The starting design was a 90-residue minibinder, modelled with the face of its sheet and several loops against a DUF4377 domain-containing protein from Chryseobacterium. Every structure and outcome described here is a computational prediction, and none comes from an assay.

Target sequence: MKIVNKLVFLFTIINSLAFAQNKKIQGNEYEMTGKIINNVSLPPGCGYIAFGIIIEFEIIDTNFKNYTNNQIPIIITCPETYGKDFLKKNKTYKLIFSDKQQNDFGWTISNLGILEKYALKKQFWLITIKST

Starting binder sequence: MKKRNFVLHARDPETGRSYPIIALARGDRVRLFQNVDRRPPPQRVIDRAVADLRAQGLTVTVIPRPLDPDEAPGGEMKILPVSELRAALA

Predicted structure:
């Protein structure tokens, strides 16, 4: 009887899809109040290539206890979606970021070379951001 | 209604590769932006995303240009699967 095989197949597909949809990229999440200190230049819009940029923040306040630098580079993905005037040098923001990439797009970071001055073992990825 | 912006996670069933599709939603109306200046996702990925969103009860328009940052509402952006957009708008 083929009915049992169809149920197992559907259950496997449903579970695989649920795992893919619910798969959480594990990492620590941190909060920060910070001021943008680099010039913001938007990359090309996201499409076939998933673009991001690094924005450098001067830390005003954070719960990231093991981080000792006054500045932290944060990868912001598809930054055109935040609007033209939202991300500006010298403005202050409250944000949540992670030490793990949130999606598997194969991000292309237009100013990745900025990371070389930080000697970091990890990359930090924006989760949410709002102006203060 | 307040505009909300998203990056939709769209998987190509033929290759398994995932692509971002930029979406701007207002109520039940969704605009999907194609970055024709660089390269949009494959048309089958866009077509499937449109069909899925319409099956969710959304009114979908495909805009053949990148999102102009002046059109974005500013602030929060979410990345989520195409199949979850209706629920995220609730």

The binder's Arg17, Tyr19, Pro20, Asn35 and Arg39 met a target loop running from Gly45 to Ala50. Binder Asn5, Ile22, Leu67 and Met77 gathered around Thr81 on a short target helix, while His9, Ser18 and Ile79 lay against the target's Phe105. Each mutant was made from the best design so far, the incumbent, and compared with it.

## Mutant 1: Met77Arg

Binder Met77, on the fifth strand, rested against the target's Thr81 and Tyr82. Against the starting design, the computed outcome of Met77Arg was positive for binding, and the mutant became the incumbent.

Arginine kept that packing and added hydrogen bonds to the target's Thr77, Thr81 and Tyr82, and to the backbone of Thr77 and Cys78. Binder Gly75 also gained a backbone hydrogen bond with Tyr82. A long side chain with a polar tip probably satisfied groups that methionine could only cover.

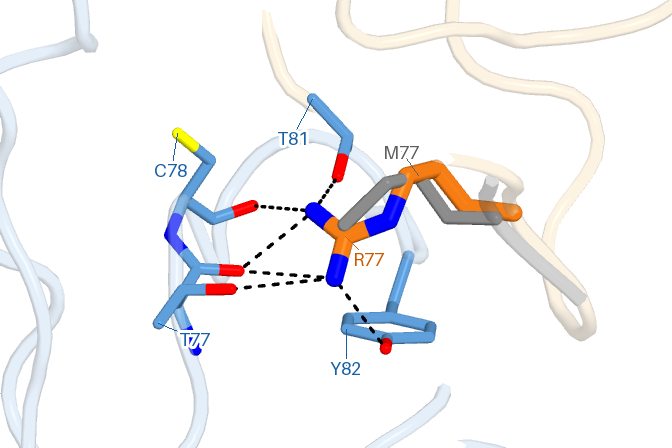
Met77Arg beside target Thr77, Cys78, Thr81 and Tyr82, with the old side chain in gray, the new one in orange and target residues in blue. The close-ups each come from a single predicted structure, whose polar contacts are dashed; the description keeps to bonds found in a majority of the models.

## Mutant 2: Asp70Pro/Gly74Trp

In a binder loop, Asp70 formed a salt bridge with the target's Lys84, and Gly74 grazed its Tyr82. With Asp70Pro/Gly74Trp, predicted affinity fell below the incumbent's.

Pro70 still touched Lys84 but could not pair with its charge, while Trp74 reached target Phe86. Either the lost salt bridge or a less accommodating loop could have been responsible.

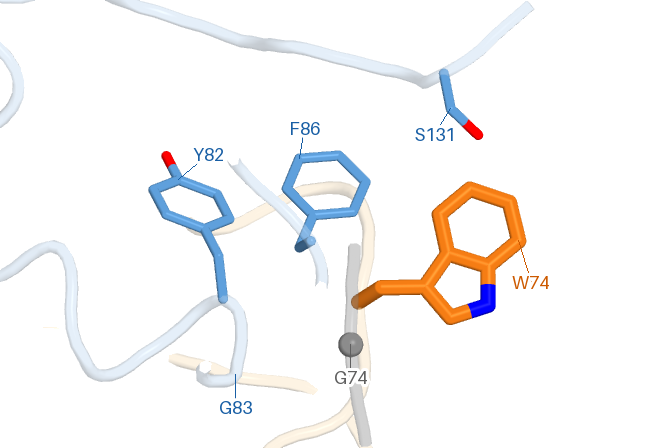
Gly74Trp with target Tyr82, Gly83, Phe86 and Ser131.

## Mutant 3: Pro20Ile

Binder Pro20, on the second strand, nestled among the target's Cys46, Gly47, Ala50 and Phe105. The prediction was that Pro20Ile weakened binding.

Isoleucine held Ala50 and Phe105 and reached Trp107, but let go of Cys46 and Gly47. Proline's compact ring seemed to fit the target loop better than a branched chain.

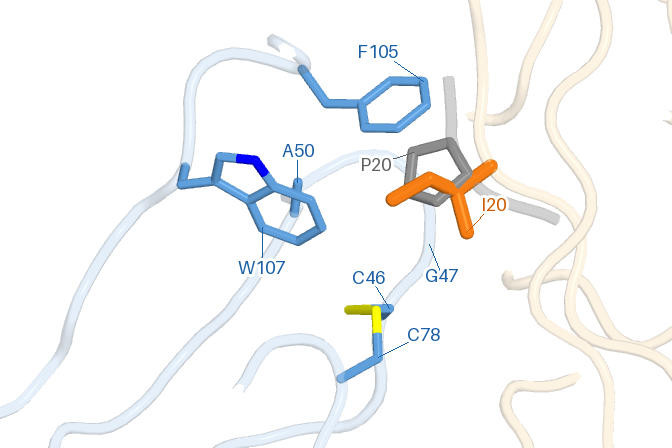
Pro20Ile among target Cys46, Gly47, Ala50, Cys78, Phe105 and Trp107.

## Mutant 4: Pro20Val

Pro20Val put a smaller branched residue in the same niche between the target loop and Phe105. The modelled interaction lost strength against the incumbent.

Valine touched Cys46 and Phe105 but not Gly47 or Ala50. Since it is close to proline in size, shape probably mattered as well as bulk.

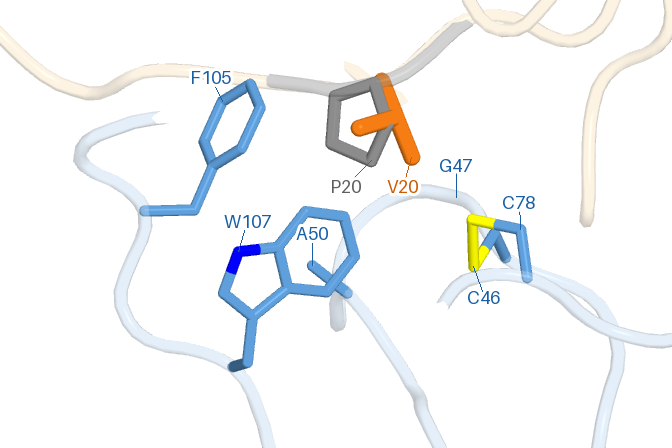
Pro20Val among target Cys46, Gly47, Ala50, Cys78, Phe105 and Trp107.

## Mutant 5: Val7Glu

Val7, on the binder's first strand, leaned on target Cys78. Relative to the incumbent, Val7Glu was predicted to make a poorer binder.

Glutamate retained that contact and hydrogen-bonded to target Thr77, while binder Pro20 traded Gly47 for Cys78 and Trp107. Partly burying a charge costs it its surrounding water, and the new bond may not have repaid that cost.

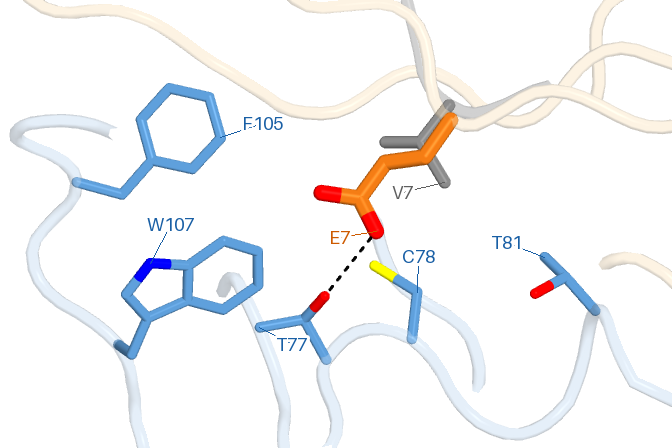
Val7Glu with target Thr77, Cys78, Thr81, Phe105 and Trp107.

## Mutant 6: Pro20Lys/Arg39Met

Pro20Lys/Arg39Met changed both the binder proline beside target Cys46 and Phe105 and a loop arginine that lay on target Tyr48. Its computed effect on binding was strongly negative.

The mutant could not be placed reliably on the target. A long, charged lysine in proline's snug, nonpolar site was a plausible cause, but Arg39Met may have contributed.

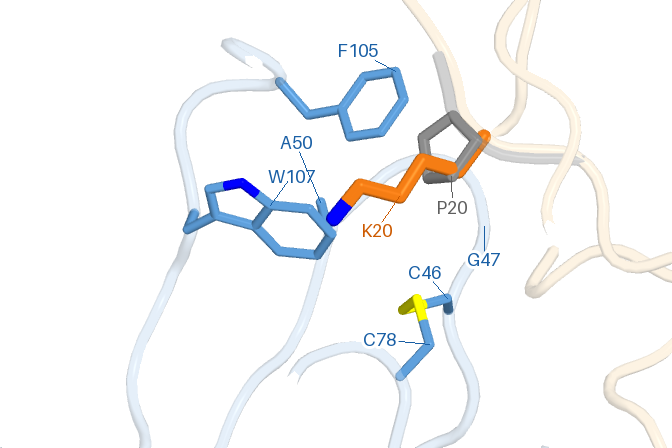
Pro20Lys, laid onto the earlier design's pose, with target Cys46, Gly47, Ala50, Cys78, Phe105 and Trp107.

## Mutant 7: His9Gln/Leu67Phe

In the incumbent, His9 on the first strand touched target Phe105, and Leu67 in a loop lay across target Glu80 and Thr81. Predicted affinity improved greatly with His9Gln/Leu67Phe, and this mutant took over as incumbent.

Gln9 stayed on Phe105 and hydrogen-bonded to target Asn103. Phe67 kept leucine's partners, and binder Ile22 shifted from Cys46 and Cys78 toward Glu80. The flexible amide, the broader ring against the helix, or both may have helped; the pair did not separate their effects.

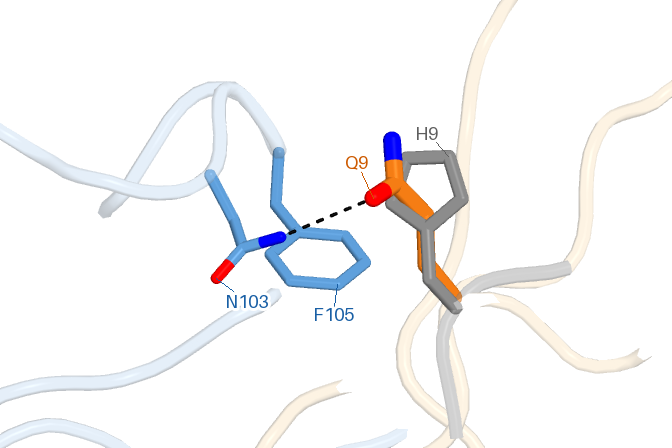
His9Gln with target Asn103 and Phe105.

## Mutant 8: Arg17Lys/Ile22Val

On the binder's second strand, Arg17 lay against target Tyr48 and hydrogen-bonded to its backbone, while Ile22 contacted Glu80 and Thr81. Arg17Lys/Ile22Val was expected to weaken binding.

Lys17 only brushed Tyr48, and Val22 kept Thr81 alone. Binder Asp70 regained a salt bridge to Lys84, but two conservative substitutions had each shortened the binder's reach, which probably counted for more.

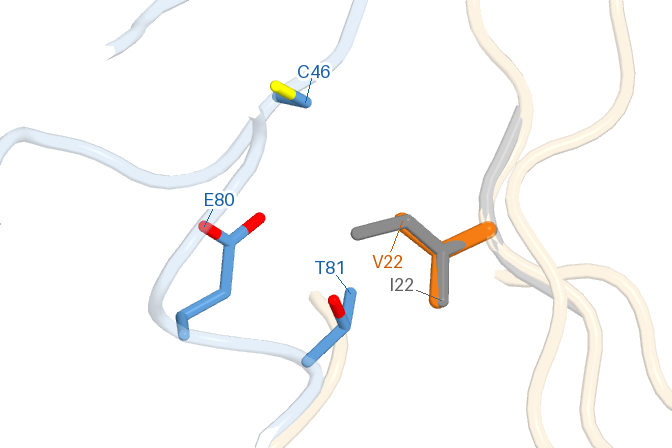
Ile22Val with target Cys46, Glu80 and Thr81.

## Mutant 9: Ile22Arg

Ile22Arg placed a positive charge where the binder's isoleucine met target Glu80 and Thr81. The predicted interaction lost a great deal of strength against the incumbent.

Arg22 made a salt bridge with Glu80, hydrogen-bonded to the Cys46 backbone and touched Gly45, Cys46 and Thr81. Binder Pro69, however, came away from target Leu42 and Glu80. The attractive new bonds do not explain the result; fitting a large charged group here may have disturbed the surrounding interface.

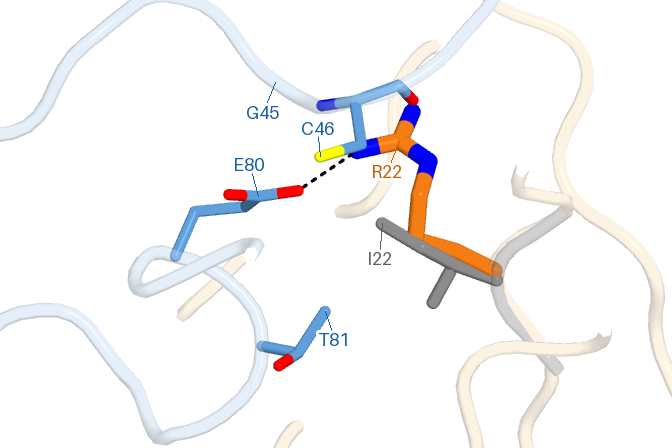
Ile22Arg, with the old binder laid onto the new pose, beside target Gly45, Cys46, Glu80 and Thr81.

## Mutant 10: Gln34Phe

Gln34, in a binder loop, had no consistent contact with the target. Gln34Phe was predicted to give a better binder than the incumbent, and it was carried forward.

The ring merely skimmed target Cys46 and Gly47, but its neighbour Asn35 gained a backbone-to-backbone hydrogen bond with Cys46. Binder Ile22 moved from Glu80 back to Cys78, and Arg17 lost its packing against Tyr48. The benefit may have been indirect, with phenylalanine settling its own loop against the target's.

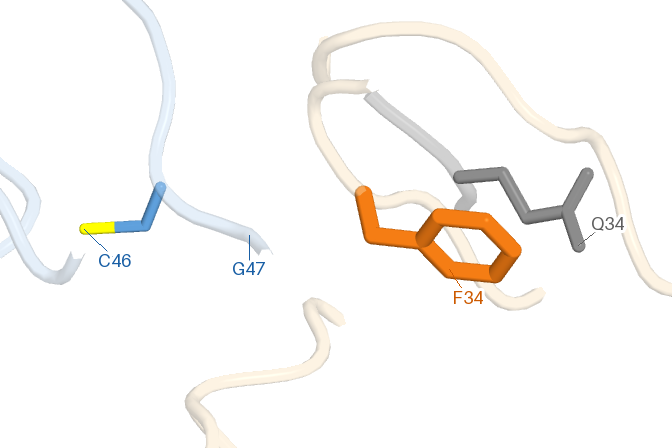
Gln34Phe with target Cys46 and Gly47.

## Mutant 11: Arg77Leu

Binder Arg77 hydrogen-bonded to the target's Thr77, Cys78, Thr81 and Tyr82, and packed against the last two. Computed against the incumbent, Arg77Leu was negative for binding.

Leucine preserved the packing and lost all those hydrogen bonds. As with the original methionine, nonpolar contact alone appeared to serve this site less well.

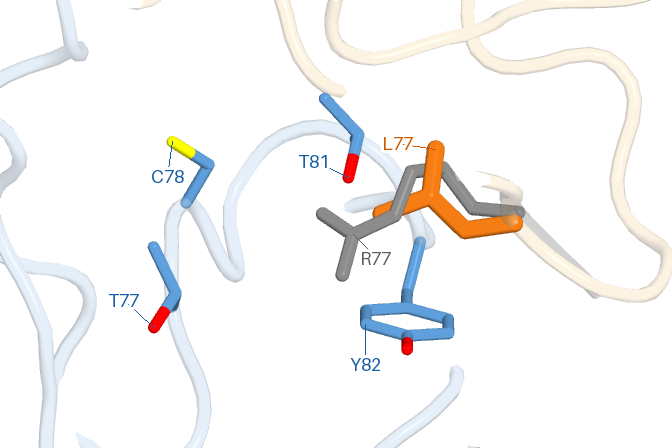
Arg77Leu with target Thr77, Cys78, Thr81 and Tyr82.

## Mutant 12: Pro20Tyr

Binder Pro20 now sat among target Cys46, Ala50 and Phe105. With Pro20Tyr, predicted affinity dropped far below the incumbent's.

No dependable bound arrangement emerged. The aromatic ring was probably too large for a space that proline fitted closely.

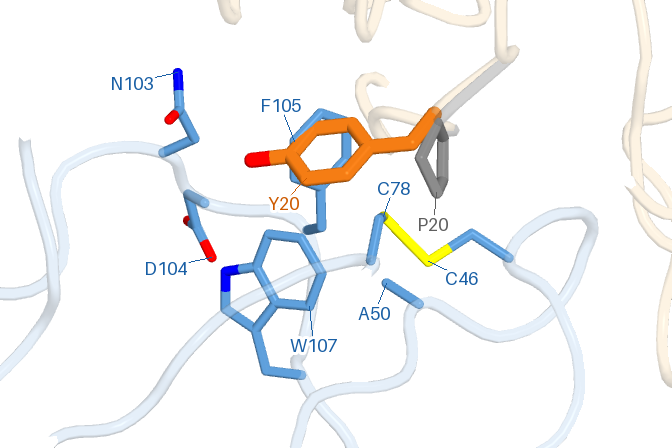
Pro20Tyr, laid onto the earlier design's pose, with target Cys46, Ala50, Cys78, Asn103, Asp104, Phe105 and Trp107.

## Mutant 13: Asp70Glu

Binder Asp70 lay against target Lys84 and paired with its charge. The prediction was that Asp70Glu left binding essentially unchanged, so the incumbent stayed.

Glutamate reproduced both the contact and the salt bridge. A flexible lysine could presumably accommodate either length of acid.

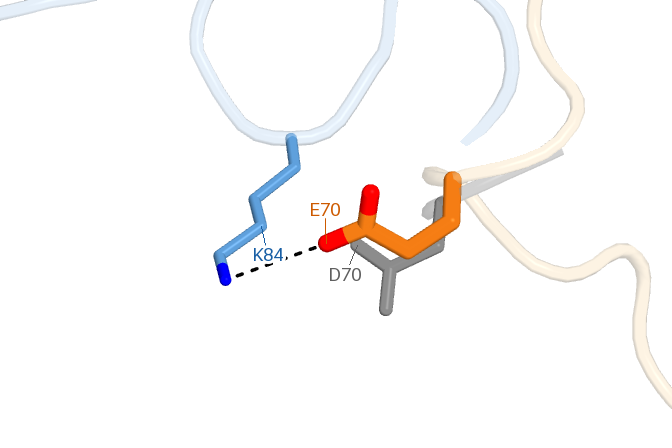
Asp70Glu with target Lys84.

## Mutant 14: Arg77Gln

Arg77Gln removed the charge from the binder residue bonded to target Thr77, Cys78, Thr81 and Tyr82. The modelled interaction kept about the strength of the incumbent, which was retained.

Glutamine still hydrogen-bonded to Thr81 and the backbone of Thr77 and Cys78, and packed against Thr81 and Tyr82. Elsewhere, binder Arg39 and Gly75 gained hydrogen bonds to Tyr48 and Tyr82, respectively. Read alongside methionine and leucine, this suggested that the site rewarded hydrogen bonding without requiring a charge.

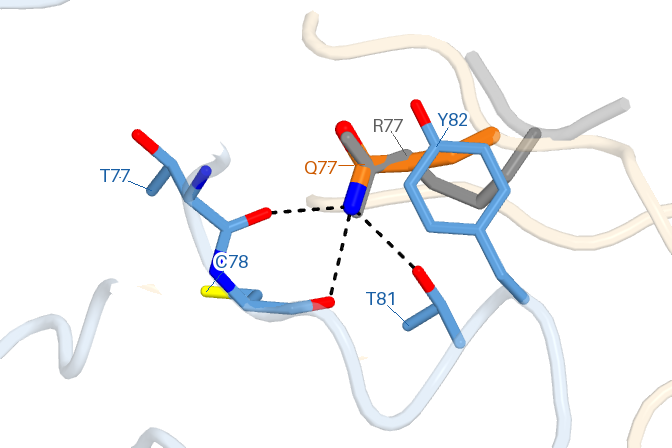
Arg77Gln with target Thr77, Cys78, Thr81 and Tyr82.

## Mutant 15: Ile22Val/Phe67Leu

Binder Ile22 touched target Cys78 and Thr81, and Phe67 covered Glu80 and Thr81. Compared with the incumbent, Ile22Val/Phe67Leu was predicted to be a poorer binder.

Each smaller residue kept only Thr81, and binder Pro42 left target Tyr48. Backbone hydrogen bonds gained by binder Pro69 and Gly75 apparently did not offset the thinner packing, though neither substitution could be singled out.

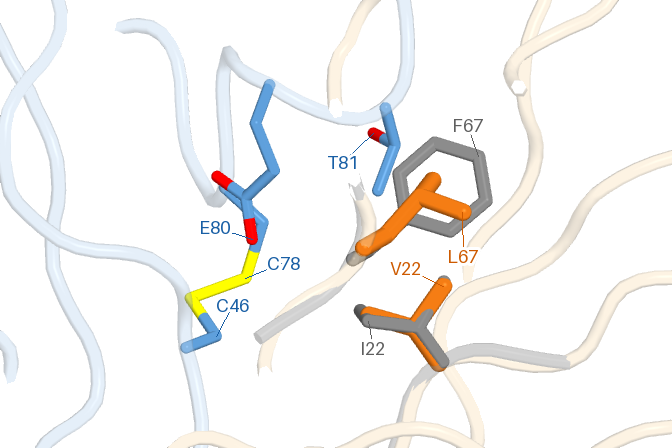
Ile22Val/Phe67Leu with target Cys46, Cys78, Glu80 and Thr81.

## Mutant 16: Phe34Leu

Binder Phe34 made only glancing contact with target Cys46 and Gly47. The computed outcome of Phe34Leu was strongly negative for binding.

Leucine made no lasting target contact. Binder Asn35 lost both its packing on Gly45 and its backbone bond with Cys46, and Ile22 swapped Cys78 for Glu80. With glutamine and leucine both faring worse than phenylalanine, the ring's shape seemed to support this loop in a way that hydrophobicity alone could not.

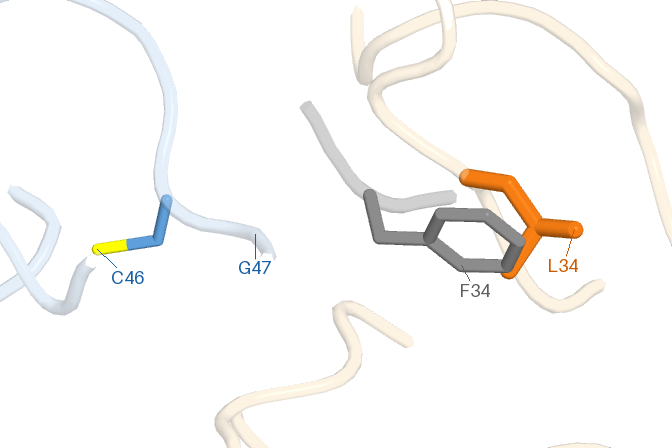
Phe34Leu with target Cys46 and Gly47.

## Mutant 17: Ser18Ala/Gly75Arg

Ser18, on the binder's second strand, touched target Phe105, while Gly75 in a loop lay just within reach of Tyr82 and Phe86. Predicted affinity diminished with Ser18Ala/Gly75Arg, leaving the incumbent in place.

Ala18 kept Phe105, Arg75 only brushed Tyr82, and binder Arg11 gained a salt bridge with target Asp104. These contacts offered no clear explanation, although losing a glycine may have strained the loop.

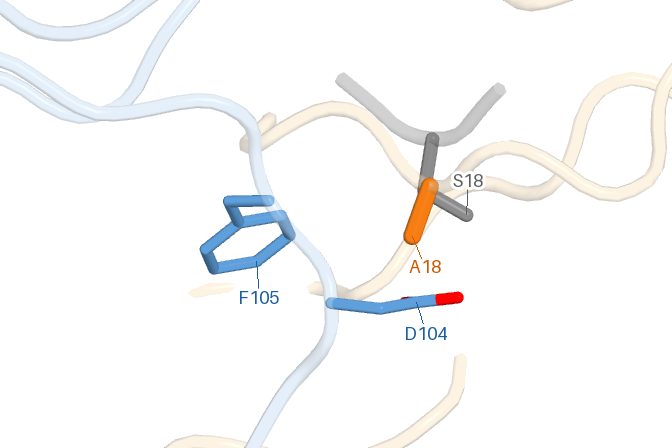
Ser18Ala with target Asp104 and Phe105.

## The final design

The best design was mutant 10, carrying His9Gln/Gln34Phe/Leu67Phe/Met77Arg. It was predicted to bind far better than the start, with a confidently modelled interface.

Final binder sequence: MKKRNFVLQARDPETGRSYPIIALARGDRVRLFFNVDRRPPPQRVIDRAVADLRAQGLTVTVIPRPFDPDEAPGGERKILPVSELRAALA

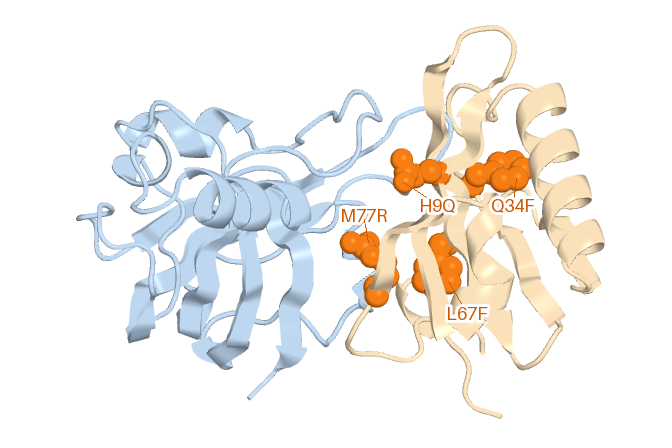
The whole final complex, with the target in pale blue, the binder in pale orange and side chains that differ from the start as orange spheres.

The predictions favored a long hydrogen-bond donor at binder position 77, either arginine or glutamine, reaching the backbone of target Thr77 and Cys78 while lying against Thr81 and Tyr82. They favored close nonpolar packing nearby: proline at 20 between the target's Cys46, Ala50 and Phe105, valine at 7 on Cys78, and isoleucine at 22 on Cys78 and Thr81. Phenylalanine was preferred at 34, apparently to support Asn35 against the target loop. Gln9 and Phe67 were favored as a pair, and either acid served at 70 opposite target Lys84.

The predictions argued against replacing Pro20, especially with something large, against a purely nonpolar residue at 77, and against leucine at 34. They also disfavored glutamate at 7 and arginine at 22, even though both made new polar bonds to the target.